Biochemist: The target is a SET domain-containing protein from the Parcubacteria group: MNQKKDILKKLENTYCRLKPSPLHGIGVFAIRDIPKGTNVFSDDDSETIWTDKSEIKGIDPEIQKLYDDFGIIKNNKYGCPKNFNSMTIGWYLNESKKNPNMRCNKNYDLYSIRDIKKGEELTVDYSTFSD

The starting minibinder is: LPVLSPEELEALAREGAEAWKKKYMEFDGGNAPSDEEFEFFVAYLKRMYEEDPEQFFKGMENLFQ

Co-folded model of the target and the binder:
Amino acid sequence: MNQKKDILKKLENTYCRLKPSPLHGIGVFAIRDIPKGTNVFSDDDSETIWTDKSEIKGIDPEIQKLYDDFGIIKNNKYGCPKNFNSMTIGWYLNESKKNPNMRCNKNYDLYSIRDIKKGEELTVDYSTFSD
Amino acid sequence: LPVLSPEELEALAREGAEAWKKKYMEFDGGNAPSDEEFEFFVAYLKRMYEEDPEQFFKGMENLFQ
Repeated sequence: MNQKKDILKKLENTYCRLKPSPLHGIGVFAIRDIPKGTNVFSDDDSETIWTDKSEIKGIDPEIQKLYDDFGIIKNNKYGCPKNFNSMTIGWYLNESKKNPNMRCNKNYDLYSIRDIKKGEELTVDYSTFSD
Repeated sequence: LPVLSPEELEALAREGAEAWKKKYMEFDGGNAPSDEEFEFFVAYLKRMYEEDPEQFFKGMENLFQ
């Protein structure tokens, strides 16, 4: 089986892309309808690295901004990607506390919790990252 | 929070989508969204008002900056 043809087929099934967001900065938007229960980022095997804030104290302010913008905060630690230049789109999901359309399970899979219409922003309740 | 009639919501959501379109063009190298994408964004804003009016008005403030 041709790996390139399989990759091109997977790309045709892309659910979302980055766009400017009314919520905050840049967000993740559906480019087609997404049925409830879809694992939107199923091939994302990104590892989350956890560090105490004291371990990054006094670093370059531009790097501190990356932690502040993209870091997951849990138990007074930052959860960050292994490489800020290799972040997948899922790191750009904006928060909705009242009416999210995505959830994160304990394995960091991100699922739609209702049908999401084309053009709608994908949002998550950040508290779903807690143990 | 203001309560919007359907006509007021439509008008305000379309104003927000115009502001969003300007931001979109800055993001995408001067390329405008398609007419279809614009209409989907209008629908997104209207749904946001219906489901979470507080977030809607905050989002409108963000878009108009």

Structural biologist: All structures and binding changes here are computed predictions, not observations.

Biochemist: Is the binder variant F27V/E37Y/R47D a gain or a loss for binding?

Structural biologist: A large predicted loss. F27, in helix 1, covers the target's L18, P20 and I26, while E37 and R47, in helix 2, form salt bridges with its K19 and E120. Valine has less reach, tyrosine lacks the charge, and aspartate could repel E120. These are inferences, since the variant cannot be placed reliably.

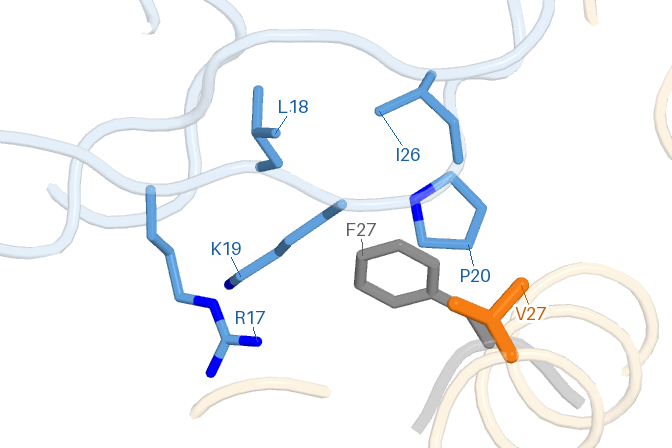
F27V overlaid on the earlier pose near L18, P20 and I26, with the old side chain gray, the new orange and the target blue. Throughout, dashed lines are the polar contacts of just the one model drawn; some don't hold up in repeat predictions, and the text doesn't count them.

Biochemist: Is Y44F/R47F/E51R an upgrade over the running best?

Structural biologist: No, a steep predicted downgrade, with an uncertain pose. In helix 2, Y44 hydrogen-bonds to the target's E121 and E51 to its N99. Losing the tyrosine hydroxyl, losing R47's bridge or reversing E51's charge could each contribute.

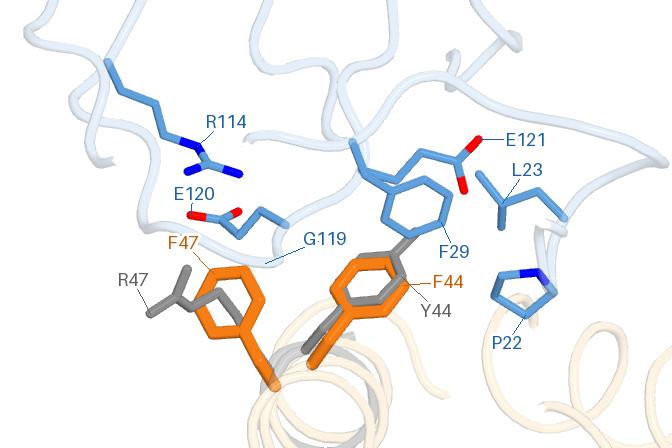
Y44F and R47F near the target's P22, F29, E120 and E121.

Biochemist: Does Y44L/E54R/Q55L enhance binding?

Structural biologist: No, it reduces predicted binding. Y44 lies against the target's P22, F29, E120 and E121, whereas leucine only grazes G119. In helix 3, R54 brings positive charge near the target's K98, and L55 gives up Q55's contact with L23. Contacts gained elsewhere, including a bridge from binder D28 to target R17, apparently cannot compensate.

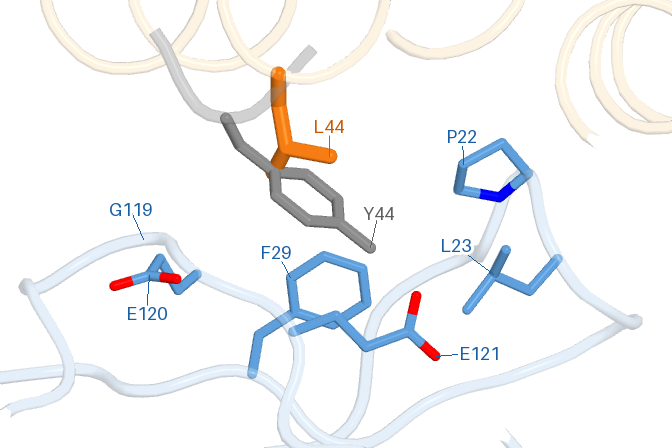
Y44L near the target's P22, F29, G119 and E121.

Biochemist: How does F40Y/F41V/E54K affect the thermodynamic favourability of binding?

Structural biologist: It goes down sharply in the prediction, and the pose becomes doubtful. In helix 2, F40 rests against the target's K118, and F41 against P22 and F29. Valine may leave that hydrophobic patch underfilled. E54 has no lasting contact to lose.

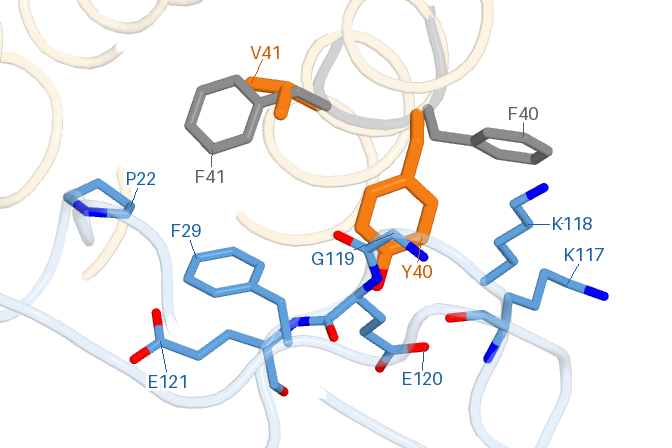
F40Y and F41V overlaid on the earlier pose near the target's P22, F29 and K118.

Biochemist: How would you describe the impact of F40H/M48Y/L63F?

Structural biologist: Strongly negative, the model suggests, with no dependable pose. Besides changing the ring beside K118, it replaces M48, which touches the target's L23, and helix 3's L63, which touches P22. Rigid aromatics may fit that loop less well than aliphatic chains.

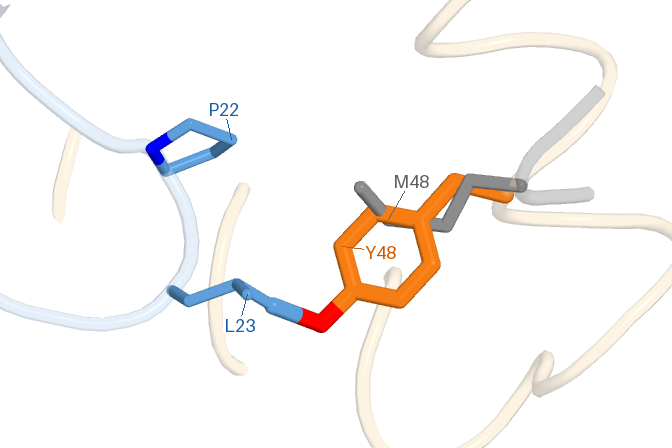
M48Y near the target's P22 and L23.

Biochemist: Is F27E/R47D/D52N a gain or a loss?

Structural biologist: A heavy predicted loss. The pose is unresolved, but glutamate would put charge on the hydrophobic patch F27 covers, and D47 would face the target's acidic E120. The binder's loop residue D52 also loses its charge beside the target's K98.

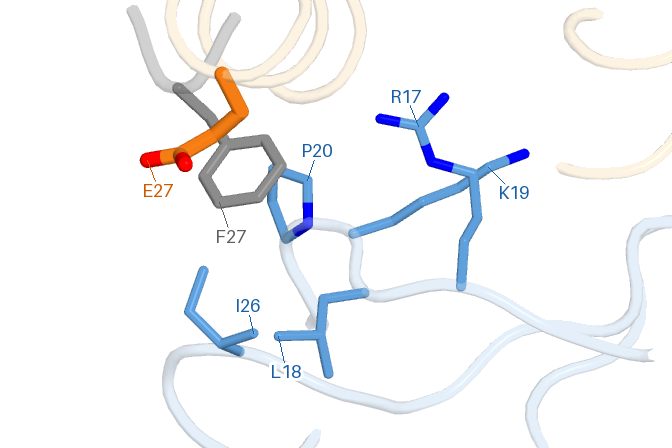
F27E near the target's L18, P20 and I26.

Biochemist: Is F27Y/E36L/G59Y an upgrade?

Structural biologist: No, a major predicted downgrade, without a trustworthy pose. Position 27 gains a hydroxyl, and helix 2 loses E36's bridge to the target's K118. G59, in helix 3, only skims the target's P22, and a tyrosine might be too bulky there.

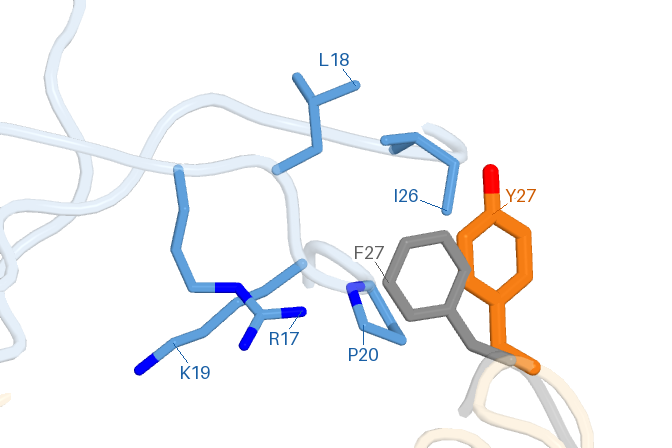
F27Y overlaid on the earlier pose near the target's L18, P20 and I26.

Biochemist: Does F27W/E54R/N62A enhance binding?

Structural biologist: No, predicted binding falls greatly, and the placement is unclear. N62, in helix 3, hydrogen-bonds to the target backbone at P22 and L23, which alanine's side chain cannot do. Tryptophan may also overfill F27's site.

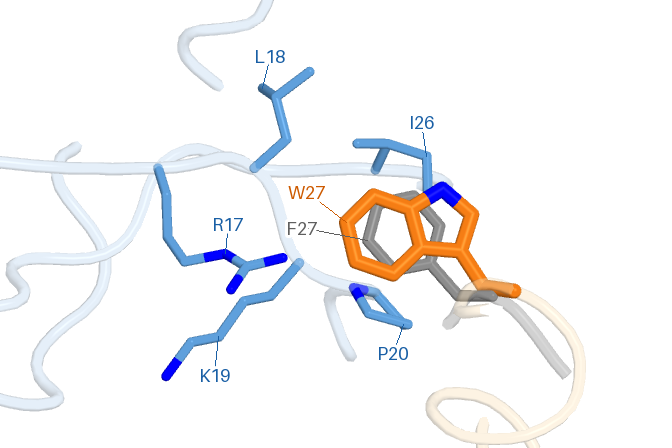
F27W near the target's L18, P20 and I26.

Biochemist: How does K23M/F41V/Y44F affect favourability?

Structural biologist: It drops steeply in the model, with no settled pose. K23, in helix 1, leans on the target's P20, as methionine plausibly could. I suspect more the smaller side chain against P22 and F29 and the missing hydroxyl for E121, though neither is isolated.

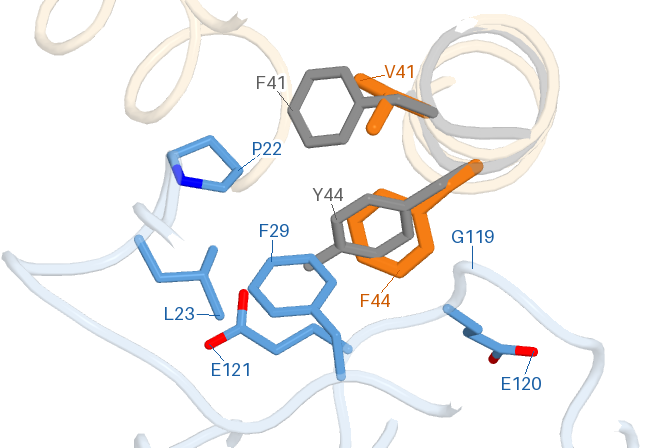
Y44F and F41V overlaid on the earlier pose near the target's P22, F29 and E121.

Biochemist: What is the impact of F27M/E51Y/Q55K?

Structural biologist: Negative in the prediction, though less severely. Methionine keeps position 27 hydrophobic but lacks the flat ring, while the other mutations replace the residues meeting the target's N99 and L23. The pose is too uncertain to say which contacts survive.

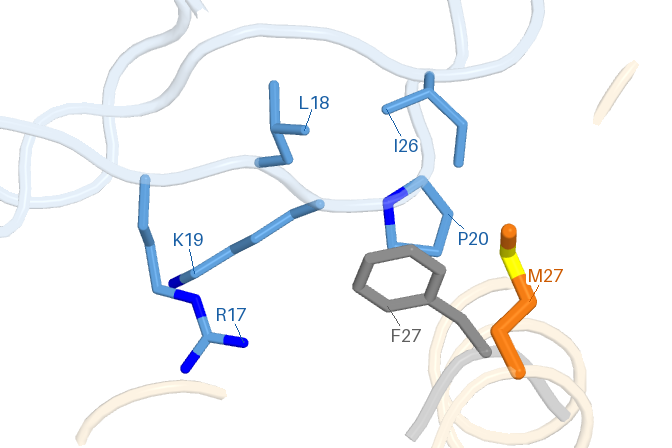
F27M near the target's L18, P20 and I26.

Biochemist: Is F41E/R47F/D52Y a gain or a loss?

Structural biologist: A large predicted loss, again without reliable placement. Glutamate would bring charge against the target's P22 and F29, while aromatics replace the charged residues beside its E120 and K98.

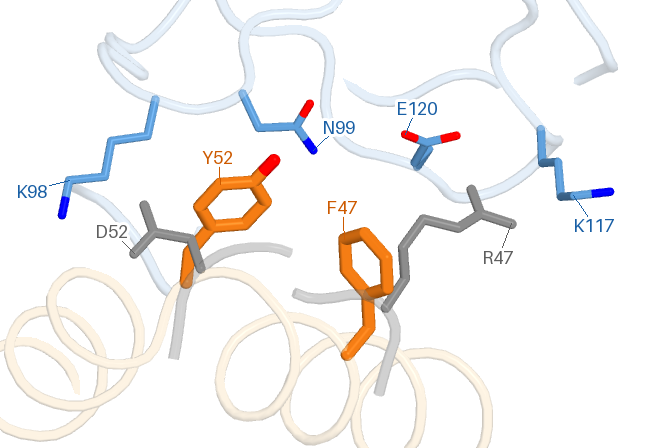
R47F and D52Y near the target's K98, K117 and E120.

Biochemist: Is K23E/E37K/L63D an upgrade?

Structural biologist: No, a severe predicted downgrade, with an ill-defined pose. E37K would turn attraction to the target's K19 into repulsion, and the new acids would sit beside its nonpolar P20 and P22.

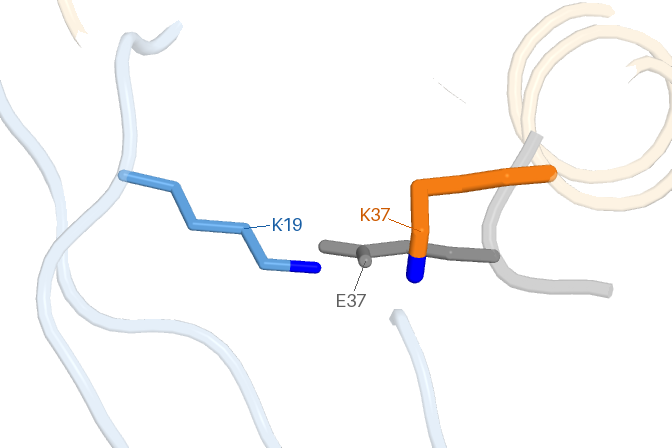
E37K near the target's K19.

Biochemist: Does K23A/F40D/G59A enhance binding?

Structural biologist: Yes, predicted binding improves greatly, and this becomes the running best. A23 still contacts the target's P20, and A59's methyl settles against P22, which glycine only skimmed. D40 just brushes K118 and G119, but an acid may suit that basic neighbourhood better than a ring. Binder R47 also no longer sits close to the target's like-charged K117. Alanine's helix preference might help too, but no mutation can claim the credit alone.

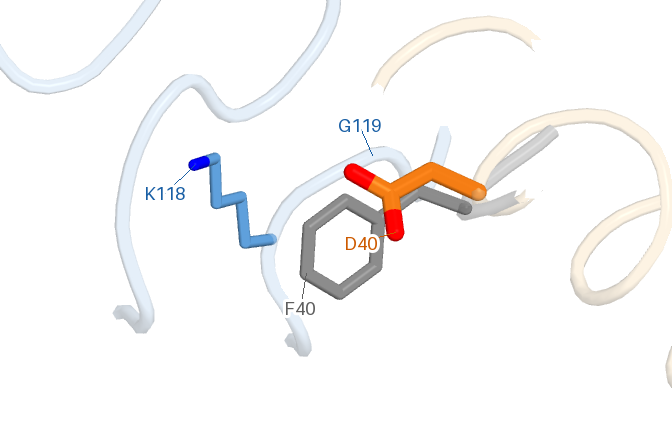
F40D near the target's K118 and G119.

Biochemist: How does E36L/A59G/L63I affect favourability?

Structural biologist: It goes down relative to the new running best, the model predicts. L36 loses the bridge to the target's K118, and G59 retreats to a faint touch on P22, while I63 keeps its P22 contact. That is consistent with the acid, the methyl or both being useful.

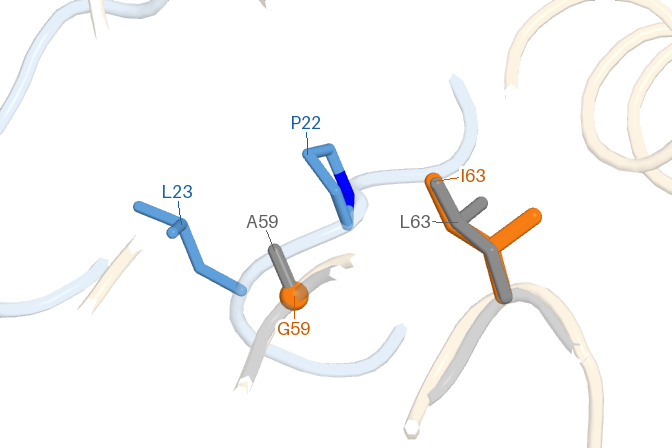
A59G and L63I near the target's P22 and L23.

Biochemist: What is the impact of E26A/R47K/F57Y?

Structural biologist: Positive, by prediction, so all three are carried forward. K47 keeps the bridge to the target's E120 and also lies against that residue, while binder D40 now bridges to K118. Better charge pairing may explain the gain. Positions 26 and 57 make no lasting target contact before or after, so contacts cannot reveal their share.

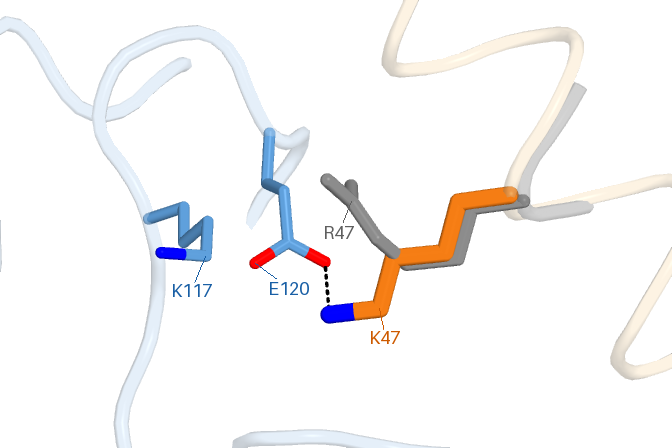
R47K near the target's K117 and E120.

Biochemist: Is L45M/M48Y/A59Y a gain or a loss?

Structural biologist: A large predicted loss, with an unreliable pose. L45, in helix 2, and A59 both meet the target's P22, and M48 meets L23. Crowding seems plausible, since tyrosine at 48 or 59 also features in earlier losses.

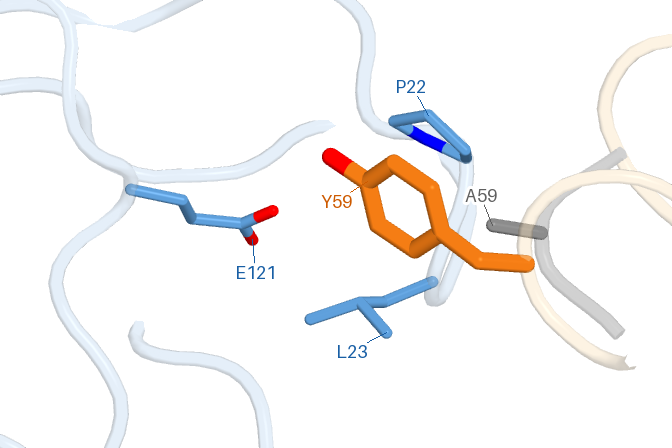
A59Y near the target's P22, L23 and E121.

Biochemist: Is Y24D/E51G/K58Q an upgrade?

Structural biologist: No, a predicted sideways move, so the running best stays. In helix 1, position 24 trades contact with the target's P20 for a bridge to K19, and D28 gains bridges to R17 and K19. Binder Q55 adds a hydrogen bond to the target's E95 backbone. However, G51 loses E51's hydrogen bond to N99 and its bridge to R114. Position 58 makes no lasting contact either way. Gains and losses may cancel.

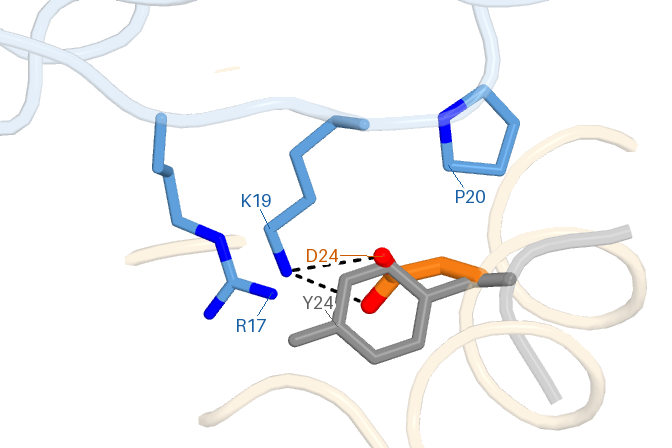
Y24D near the target's R17, K19 and P20.

Biochemist: Which design is best overall?

Structural biologist: The one carrying K23A/E26A/F40D/R47K/F57Y/G59A, predicted to bind far better than the start, with a confidently modelled interface: LPVLSPEELEALAREGAEAWKKAYMAFDGGNAPSDEEFEDFVAYLKKMYEEDPEQFYKAMENLFQ

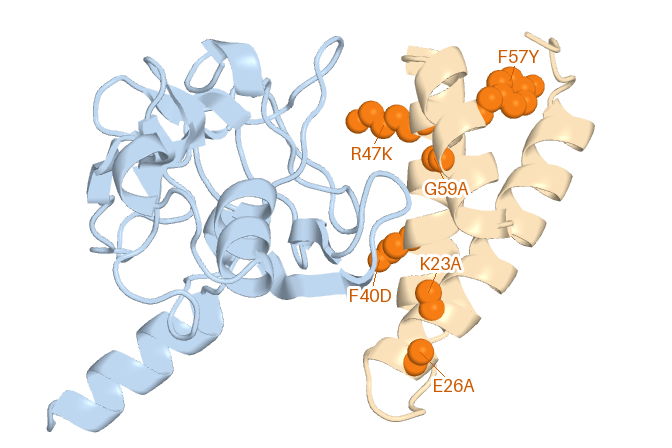
The final complex, with the target pale blue, the binder pale orange and the changed side chains as orange spheres.

Biochemist: What does this target want from a binder?

Structural biologist: The predictions favor close hydrophobic cover of the target's stretch from L18 to F29. Binder W20 and F27 meet P20, while F41, Y44, L45, A59 and L63 surround P22, and M48 meets L23. W20 and N62 hydrogen-bond to that stretch's backbone, and Y44 to E121. Alanine suits positions 23 and 59.

Around that core, they favor complementary charges: binder acids at 36 and 40 for K118, 37 for K19, 51 for R114 and 54 for K98, plus lysine at 47 for E120.

They disfavor replacing F27, F41 or Y44, putting bulky rings at 48 or 59, burying acids, and removing the positive charge at 47. Because mutations always come in groups, each of these preferences remains an inference.